# Editing a nanobody against a bacterial nucleotidyl transferase domain protein

The target is a bacterial polymerase nucleotidyl transferase domain-containing protein.

Target sequence: MSELRARTEAELKTILDELVNNVQPIFGESLKKVILFGSYARGDFDAESDIDVMLLVNEDEAELNKYSDTLSDLLVLIDLKYDVLIADIVQDYSKFNKFINVLPFYQHVQNEGVVIYEQ

Starting nanobody, numbered sequentially along the chain: QVQLQESGGGLVQAGGSLRLSCAASGNIDGLRAMGWYRQAPGKEREFVAGILKSGLALYADSVKGRFTISRDNAKNTVYLQMNSLKPEDTAVYYCAVLVNRRNVGLGRHLYWGQGTQVTVSS

Backbone model:
């Protein structure tokens, strides 16, 4: 039980750096931005909080499914390695930008989010 | 909840080998990964090795080339073959399983067993 705890800022940076370094080869030049959001971005996280990330990928939404298995395997191994749960959302970059002022969820991600990678 | 039963620990001379095993049972729908952590006295728990249902494995740098993880999916059992053991491998080894149900409200934590002591004498 003493092993469960909220992640420090340094630990979070290590995990997110590993995430970014491993997703870049998956998406190549299509990966435009990675945004940390949710409780870790707001600073109100606890030991059971997910690490919420949005991956903005410059491909049509229909093309994004081809990455699902590879990304899922990567995230499960990172989750196991660091004893965390990464909750990812992969989104079409153009759609995010087009609807940022209309969709409340996109506004929340933009307003509270911390950009951890940007081309 | 998830029940984990480890076995295979013990005392061994440096350079020796041990094989750990761990069977998972209980509420294991959504089981994604199984693995091993270890904790030496006065130190934080550290990741040793993990394996997916597909057989894809990840190892800590300190054990690469010496330890091999494998799993029997039908028995929900994970194994850790530990070769070329060193005194610094001395620790309690914990079986770990990850239940990752992103779309369902099942627990998101790594579950651990009670641990098995591995002692490597010099």
């Amino acid at each position: 039980m003493s092993e469960l705890r909220a992640r420090t800022e340094a630990e979070l940076k290590t995990i997110l750096d590993e995430l970014v370094n491993n997703v870049q080869p998956i998406f190549g030049e299509s990966l435009k931005k990675v945004i940390l959001f949710g409780s870790y971005a707001r600073g109100d996280f606890d030991a059971e909080s997910d690490i919420d990330v949005m991956l903005l990928v410059n491909e049509d939404e229909a093309e994004l499914n081809k990455y699902s298995d590879t990304l899922s395997d990567l995230l499960v191994l990172i989750d196991l390695k660091y004893d965390v749960l990464i909750a990812d959302i992969v989104q079409d970059y153009s759609k995010f930008n087009k609807f940022i002022n209309v969709l409340p969820f996109y506004q929340h991600v933009q307003n509270e989010g911390v950009v951890i990678y940007e081309q | 909840q998830v029940q984990l039963q480890e076995s295979g620990g013990g005392l061994v001379q440096a350079g020796g080998s041990l094989r750990l095993s761990c069977a998972a049972s209980g509420n294991i729908d959504g089981l994604r990964a199984m693995g091993w952590y270890r904790q030496a006295p006065g130190k934080e728990r550290e990741f040793v090795a993990g394996i997916l249902k597909s057989g894809l494995a990840l190892y800590a740098d300190s054990v690469k080339g010496r330890f091999t993880i494998s799993r029997d999916n039908a028995k929900n059992t994970v194994y850790l073959q530990m070769n070329s053991l060193k005194p610094e491998d001395t620790a309690v080894y914990y079986c770990a399983v990850l239940v990752n149900r992103r779309n369902v409200g099942l627990g998101r934590h790594l579950y651990w067993g009670q641990g098995t002591q591995v002692t490597v004498s010099s």

All structures and binding effects described here are computed, not measured.

## Design 1

With tyrosine in place of Leu52 in the binder's CDR2, the nanobody is predicted to bind worse. Leucine rests against Asp73, Val76 and Leu77 on a target helix, whereas the variant yields no reliable docked structure. The aromatic ring may be too bulky here. The starting sequence remains the working design.

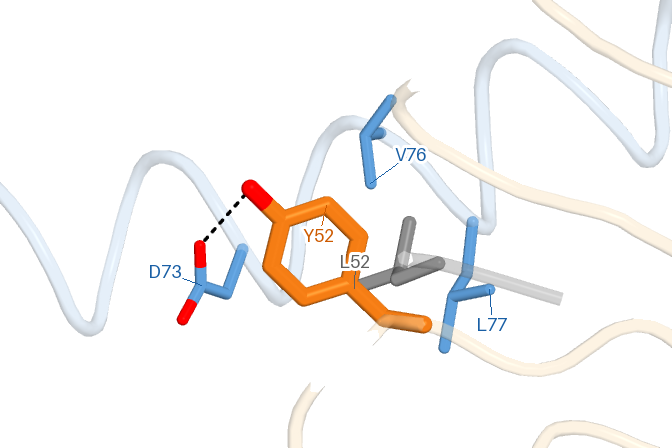
Tyrosine (orange) in place of Leu52 (gray), with target Asp73, Val76 and Leu77 (blue). In every panel, a dashed line is a polar contact in that particular model; some don't hold up in repeat predictions, and the text doesn't count them.

## Design 2

Tyrosine in place of Arg102 and lysine in place of Arg108, both in CDR3, are predicted to be neutral together. Neither residue at 102 holds a lasting contact. Lys108 keeps arginine's contact with target Leu85, adding a salt bridge to Asp79 and a hydrogen bond to the Ile86 backbone. These bring no net gain, and neither edit is kept.

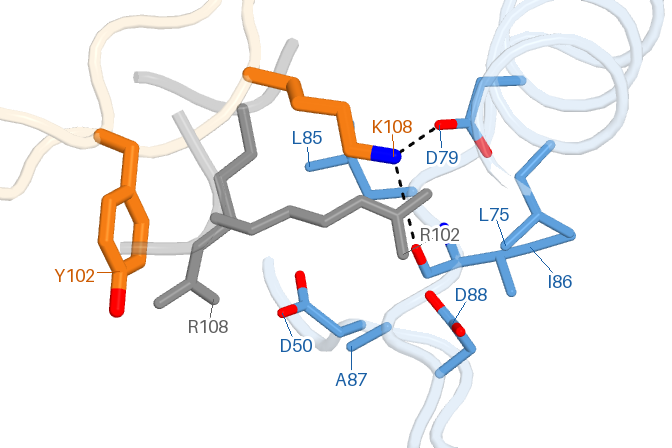
Lysine in place of Arg108 and tyrosine in place of Arg102, with target Asp50, Asp79, Leu85 and Ile86.

## Design 3

Leucine in place of Ile51, phenylalanine in place of Leu56 and tyrosine in place of His109 are together expected to hurt. Of the original residues, only Leu56 in CDR2 consistently meets the target, at Leu77. The variant cannot be placed with confidence, so the cause is unresolved and all three edits are dropped.

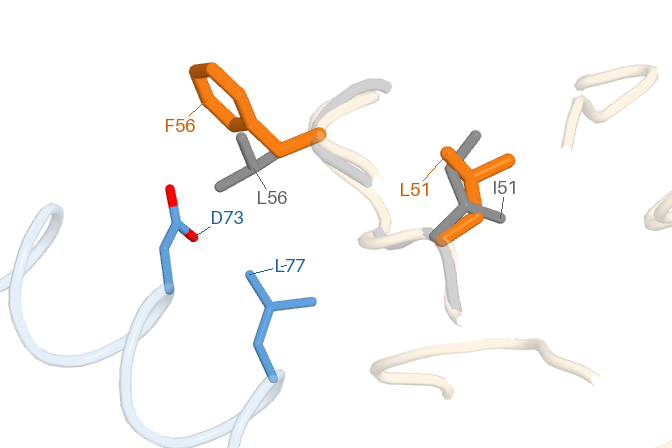
Phenylalanine in place of Leu56 and leucine in place of Ile51, overlaid on the earlier pose with target Asp73 and Leu77.

## Design 4

With valine in place of Leu52 and isoleucine in place of Val104, the modelled interface improves greatly. Valine gives up target Val76 but keeps Asp73 and Leu77, while CDR3 position 104 has no persistent contact before or after. The binder's Ser54 now hydrogen-bonds to Asp73, its Leu56 reaches the same residue, and its Arg108 bonds to the Val84 backbone.

A shorter side chain may let CDR2 settle closer to the helix, although the two edits are not tested separately. This becomes the working design.

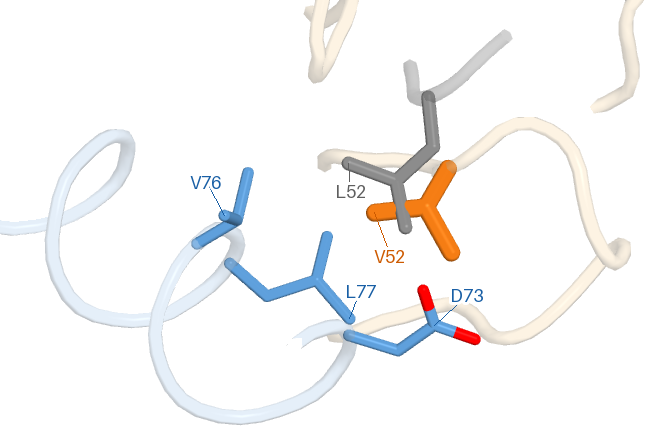
Valine in place of Leu52, with target Asp73, Val76 and Leu77.

## Design 5

Valine in place of Gly107 in CDR3 is predicted to be neutral. Neither residue engages the target consistently, so the added hydrophobic surface apparently finds no partner. The working design keeps glycine.

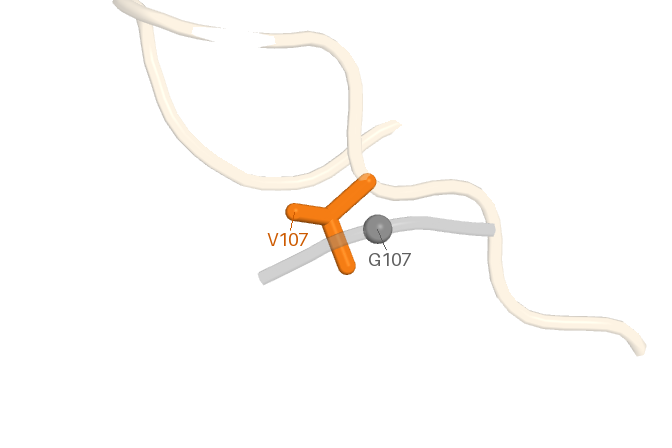
Valine in place of Gly107, with no target residue near enough to show.

## Design 6

Methionine in place of Leu56 is expected to help. Leucine touches target Asp73 and Leu77, and methionine retains both while extending to Thr70 and Leu74. Its longer, unbranched side chain probably follows the helix surface more closely. This single edit is carried into the working design.

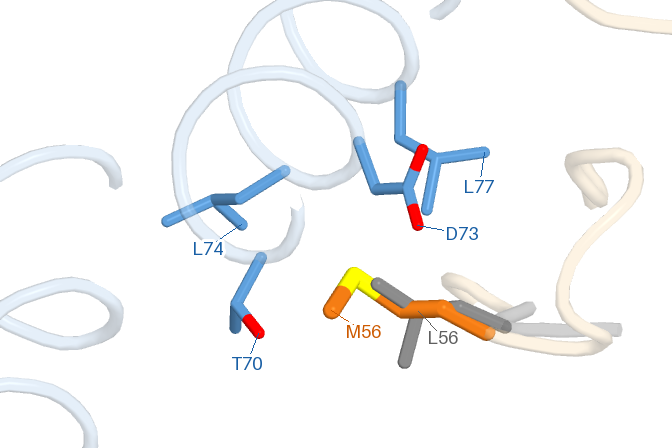
Methionine in place of Leu56, with target Thr70, Asp73, Leu74 and Leu77.

## Design 7

With leucine in place of Val99 in CDR3, predicted binding is about the same. Neither side chain has a regular partner on the target. A salt bridge that the working design forms between its Arg102 and target Asp50 disappears, at no evident cost. The edit is not retained.

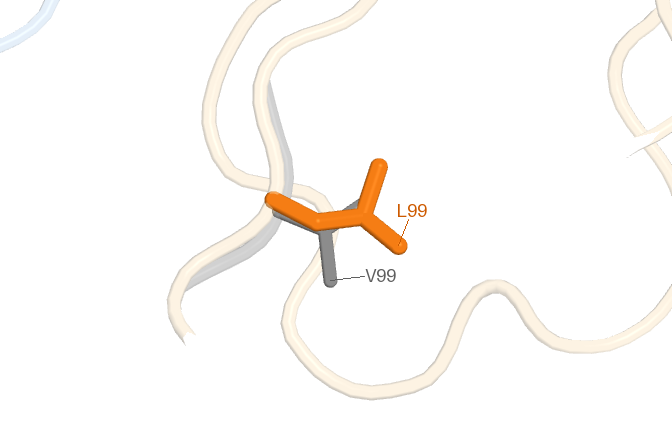
Leucine in place of Val99, with no target residue within drawing distance.

## Design 8

Asparagine in place of Gly30, leucine in place of Val99 and valine in place of Gly107 are jointly predicted to be neutral. These CDR1 and CDR3 positions make no sustained contact in either form. The binder's Ala33 loses target Leu80, Met56 loses Thr70, and Arg102 loses Asp50, which suggests that these contacts are dispensable. The working design stands.

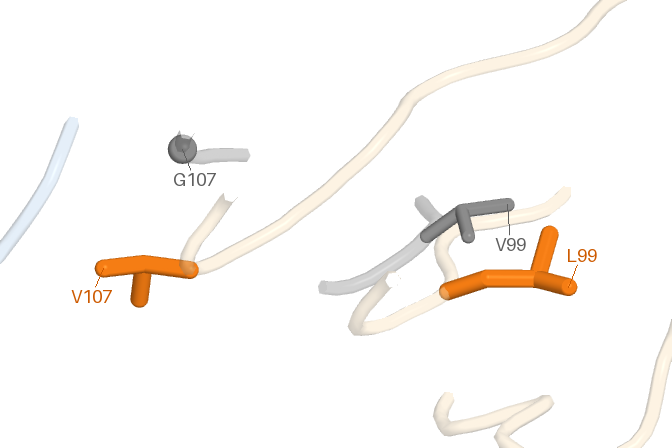
Valine in place of Gly107 and leucine in place of Val99, with no target residue nearby.

## Design 9

Leucine in place of Val99 and valine in place of Gly107, with Gly30 left alone, leave the modelled interface essentially as good as before. Both positions again lack lasting partners. The binder's Ala33, Arg102 and Arg108 release target Leu80, Asp50 and Val84, respectively. Edits that are neutral singly stay neutral as a pair, and neither is adopted.

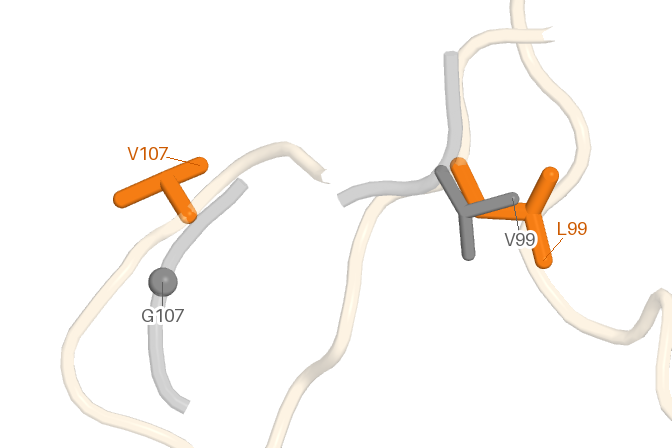
Valine in place of Gly107 and leucine in place of Val99, with no target residue close enough to draw.

## Design 10

Phenylalanine in place of Met56 is predicted to be deleterious. The ring still meets target Asp73, Leu74 and Leu77 but misses Thr70, and the binder's Arg102 and Arg108 lose Asp50 and Val84. Neutral designs shed these same contacts, so a likelier cause is that a rigid ring fits the helix less well than a flexible chain. Methionine stays.

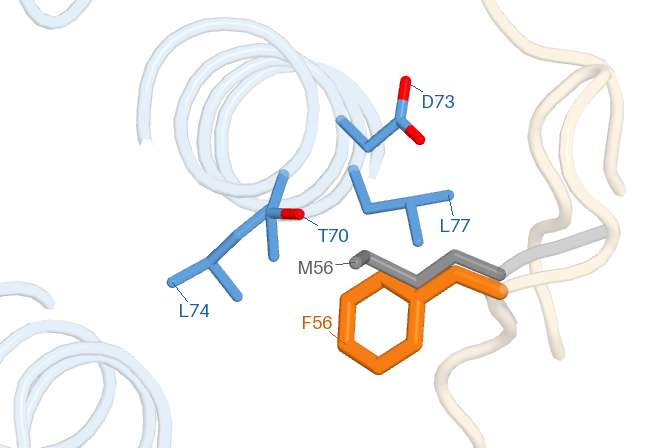
Phenylalanine in place of Met56, with target Thr70, Asp73, Leu74 and Leu77.

## Design 11

With phenylalanine in place of Arg32, leucine in place of Gly50 and tyrosine in place of Leu58, the nanobody is predicted to bind far worse. In the working design, CDR1's Arg32 hydrogen-bonds to target Ser72 and lies against Val76. In CDR2, Gly50 grazes Leu77 and Leu80, and Leu58 contacts Leu77 and Lys81.

No dependable complex emerges for the variant. A lost hydrogen bond or crowding at position 50 could be responsible, but this design cannot separate the edits. All are discarded.

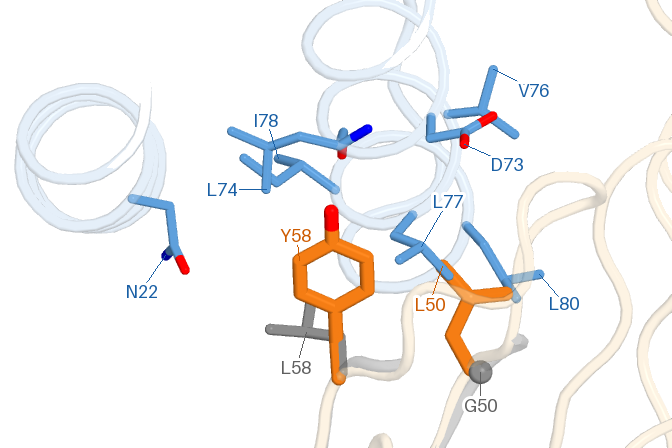
Tyrosine in place of Leu58 and leucine in place of Gly50, superimposed on the earlier pose with target Asn22, Leu77, Ile78 and Leu80.

## Design 12

On its own, tyrosine in place of Leu58 is predicted to be neutral. It preserves leucine's contacts with target Leu77 and Lys81, reaches Ile78, and hydrogen-bonds to Glu18 and Asn22. The binder's Met56 and Arg102 meanwhile lose Thr70 and Asp50. The new bonds may merely replace bonds to water.

Leucine is retained, and the tolerance of tyrosine points to the other edits, or the combination, as the problem in design 11.

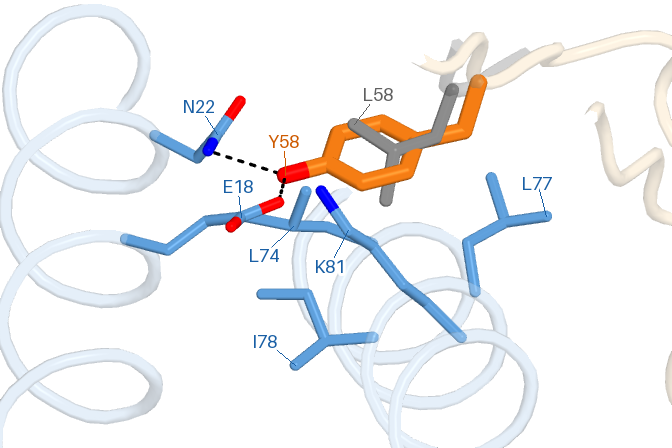
Tyrosine in place of Leu58, with target Glu18, Asn22, Leu77, Ile78 and Lys81.

## Design 13

With proline in place of Leu58, the modelled interface deteriorates. Proline keeps target Leu77 but no longer reaches Lys81, and the binder's Ala33, Met56 and Arg102 lose the same partners as in design 8. Position 58 seems to need the reach of leucine or tyrosine, and proline may also distort the backbone. The edit is set aside.

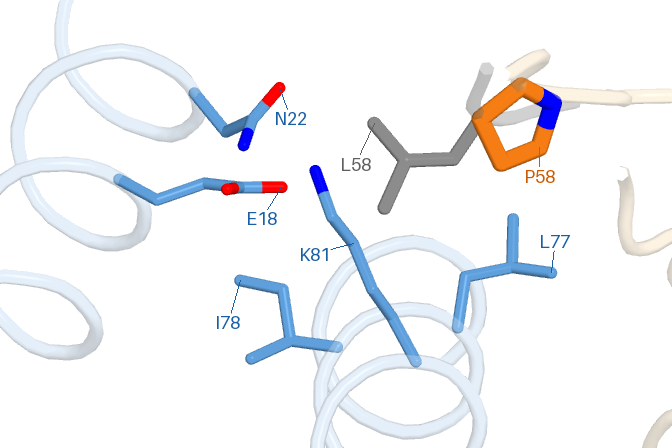
Proline in place of Leu58, with target Glu18, Asn22, Leu77, Ile78 and Lys81.

## Design 14

Asparagine in place of Gly30, valine in place of Gly107 and lysine in place of Arg108 are together predicted to be beneficial. The binder shifts on the target. Arg108 had contacted target Asp83, Val84 and Leu85, with a salt bridge to Asp83 and a hydrogen bond to the Val84 backbone, whereas lysine only brushes Leu4. Val107 now sits against Asp83 and hydrogen-bonds to it through its own backbone. Position 30 still has no stable partner.

The binder's Arg32 gains a salt bridge to Asp73 and a bond to the Ser72 backbone, and Leu58 reaches Glu18. Its Ala33, Tyr37 and Leu98 lose their links to Leu80, Lys81 and Asp79, respectively. Each edit has appeared in a neutral design, so the gain may depend on the combination and its new pose. All three enter the working design.

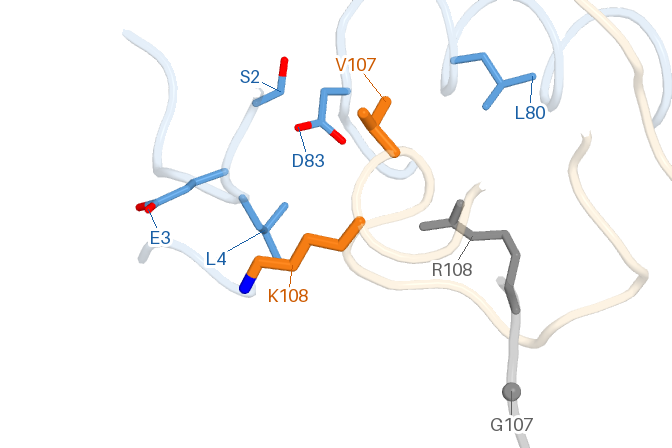
Lysine in place of Arg108 and valine in place of Gly107, with the previous binder overlaid on the new pose near target Leu4, Leu80 and Asp83.

## Design 15

Lysine in place of Val52 and valine in place of Ala57, both in CDR2, are expected to hurt severely. Val52 sits against target Asp73 and Leu77 and Ala57 skims Leu77, but the variant finds no trustworthy binding position. Lysine could in principle pair with Asp73, yet its long, charged chain may not fit here. Valine at 57 could also contribute. Neither edit is kept.

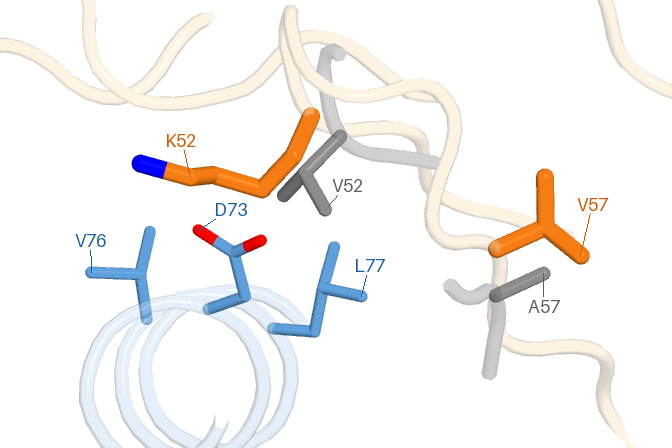
Lysine in place of Val52 and valine in place of Ala57, with target Asp73, Val76 and Leu77.

## Design 16

With isoleucine in place of Val52 and glutamine in place of Lys108, the modelled interface deteriorates sharply. Isoleucine keeps target Asp73 and Leu77, while glutamine lacks lysine's faint contact with Leu4. The binder's Ser54 loses its hydrogen bond to Asp73, and Met56 trades Thr70 and Asp73 for Ile26. The extra carbon at 52 may displace CDR2, though the lost charge at 108 could also matter. The working design is unchanged.

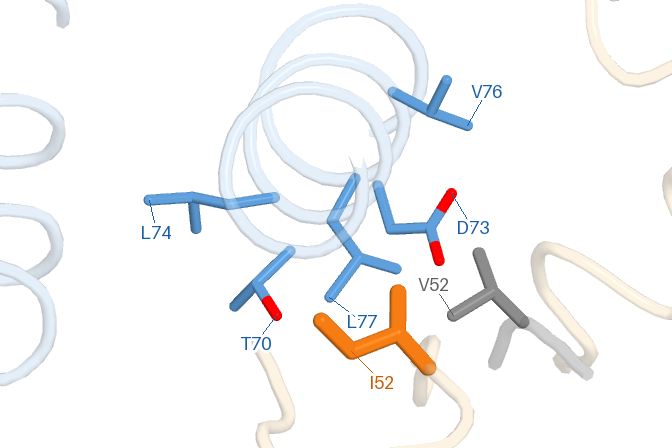
Isoleucine in place of Val52, with target Thr70, Asp73, Leu74, Val76 and Leu77.

## Design 17

Isoleucine in place of Val52, paired with serine in place of Asn103 in CDR3, is predicted to be deleterious. Isoleucine again contacts target Asp73 and Leu77, and serine gives up asparagine's marginal contact with Leu85. The binder's Met56 loses Thr70, Val107 loses its bond to Asp83, and Ser54 again loses its bond to Asp73. That recurrence implicates isoleucine without isolating it. Both edits are dropped.

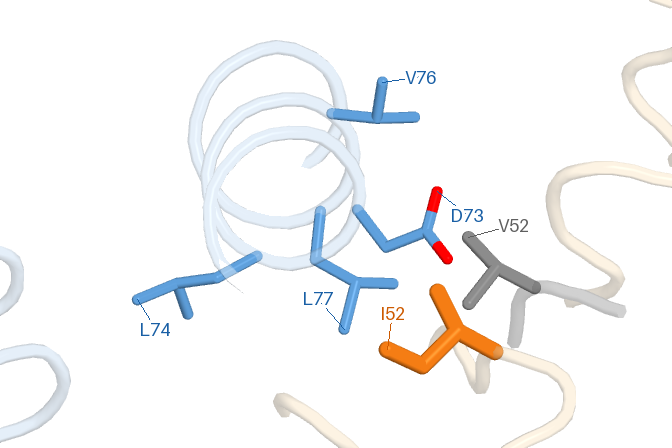
Isoleucine in place of Val52, with target Asp73, Leu74, Val76 and Leu77.

## Design 18

Tyrosine in place of Arg32 and methionine in place of Leu106 are predicted to be neutral overall. Tyrosine keeps target Val76 and replaces the Asp73 salt bridge with a hydrogen bond. It loses Ser72, which the binder's Arg101 picks up, perhaps in compensation. In CDR3, methionine exchanges leucine's contact with Asp79 for glancing ones with Leu80, Asp83 and Leu85. Neither edit is adopted.

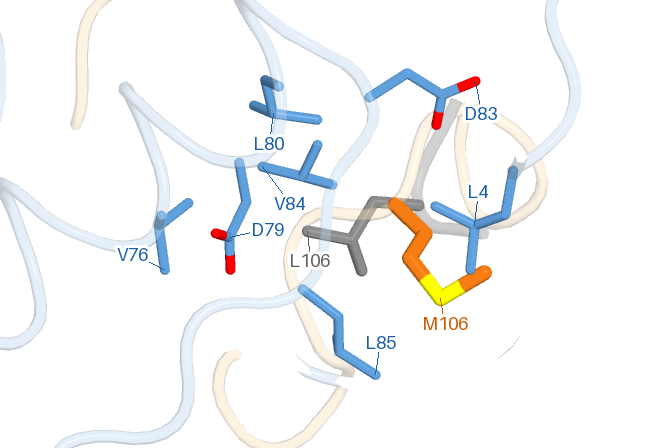
Methionine in place of Leu106, with target Asp79, Leu80, Asp83 and Leu85.

## The resulting nanobody

The best overall is design 14, which carries Asn30, Val52, Met56, Ile104, Val107 and Lys108. Its interface is modelled with confidence, and it is predicted to bind far better than the starting nanobody.

Final sequence: QVQLQESGGGLVQAGGSLRLSCAASGNIDNLRAMGWYRQAPGKEREFVAGIVKSGMALYADSVKGRFTISRDNAKNTVYLQMNSLKPEDTAVYYCAVLVNRRNIGLVKHLYWGQGTQVTVSS

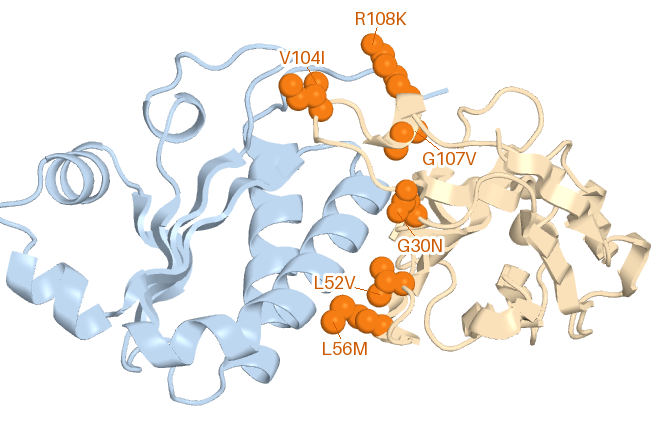
The final complex, with the target pale blue, the binder pale orange and side chains that differ from the start as orange spheres.

## What the target wants from a binder

The predictions favor a close fit of CDR2 to the target helix running from Thr70 to Lys81. Binder position 52 does best with a small hydrophobic valine against Asp73 and Leu77, alongside Ser54 hydrogen-bonding to Asp73. Position 56 suits flexible methionine, and position 58 accepts leucine or tyrosine, both long enough to reach Lys81. Position 32 works with arginine, and apparently tyrosine, each of which can bond to Asp73 while covering Val76.

The binder's framework supports this fit in the model. Phe47 lies against target Leu80 and Lys81, Tyr37 bonds to the Leu80 backbone, and Asp61 pairs with Lys81, although the binder's Lys64 brings a like charge close by. CDR3 appears more adaptable, with Ile104, Leu106, Val107 and Leu110 meeting target Leu4, Asp79, Asp83 and Leu80, respectively. Its Val107 helps only in a combination that includes Lys108.

The predictions disfavor tyrosine at 52, phenylalanine at 56 and proline at 58. Isoleucine and lysine at 52, and leucine at 50, are also suspect, though tested only alongside other edits. Extra polar contacts at 58 or 108 do not by themselves raise predicted affinity, so a snug fit along the helix appears to be the first priority.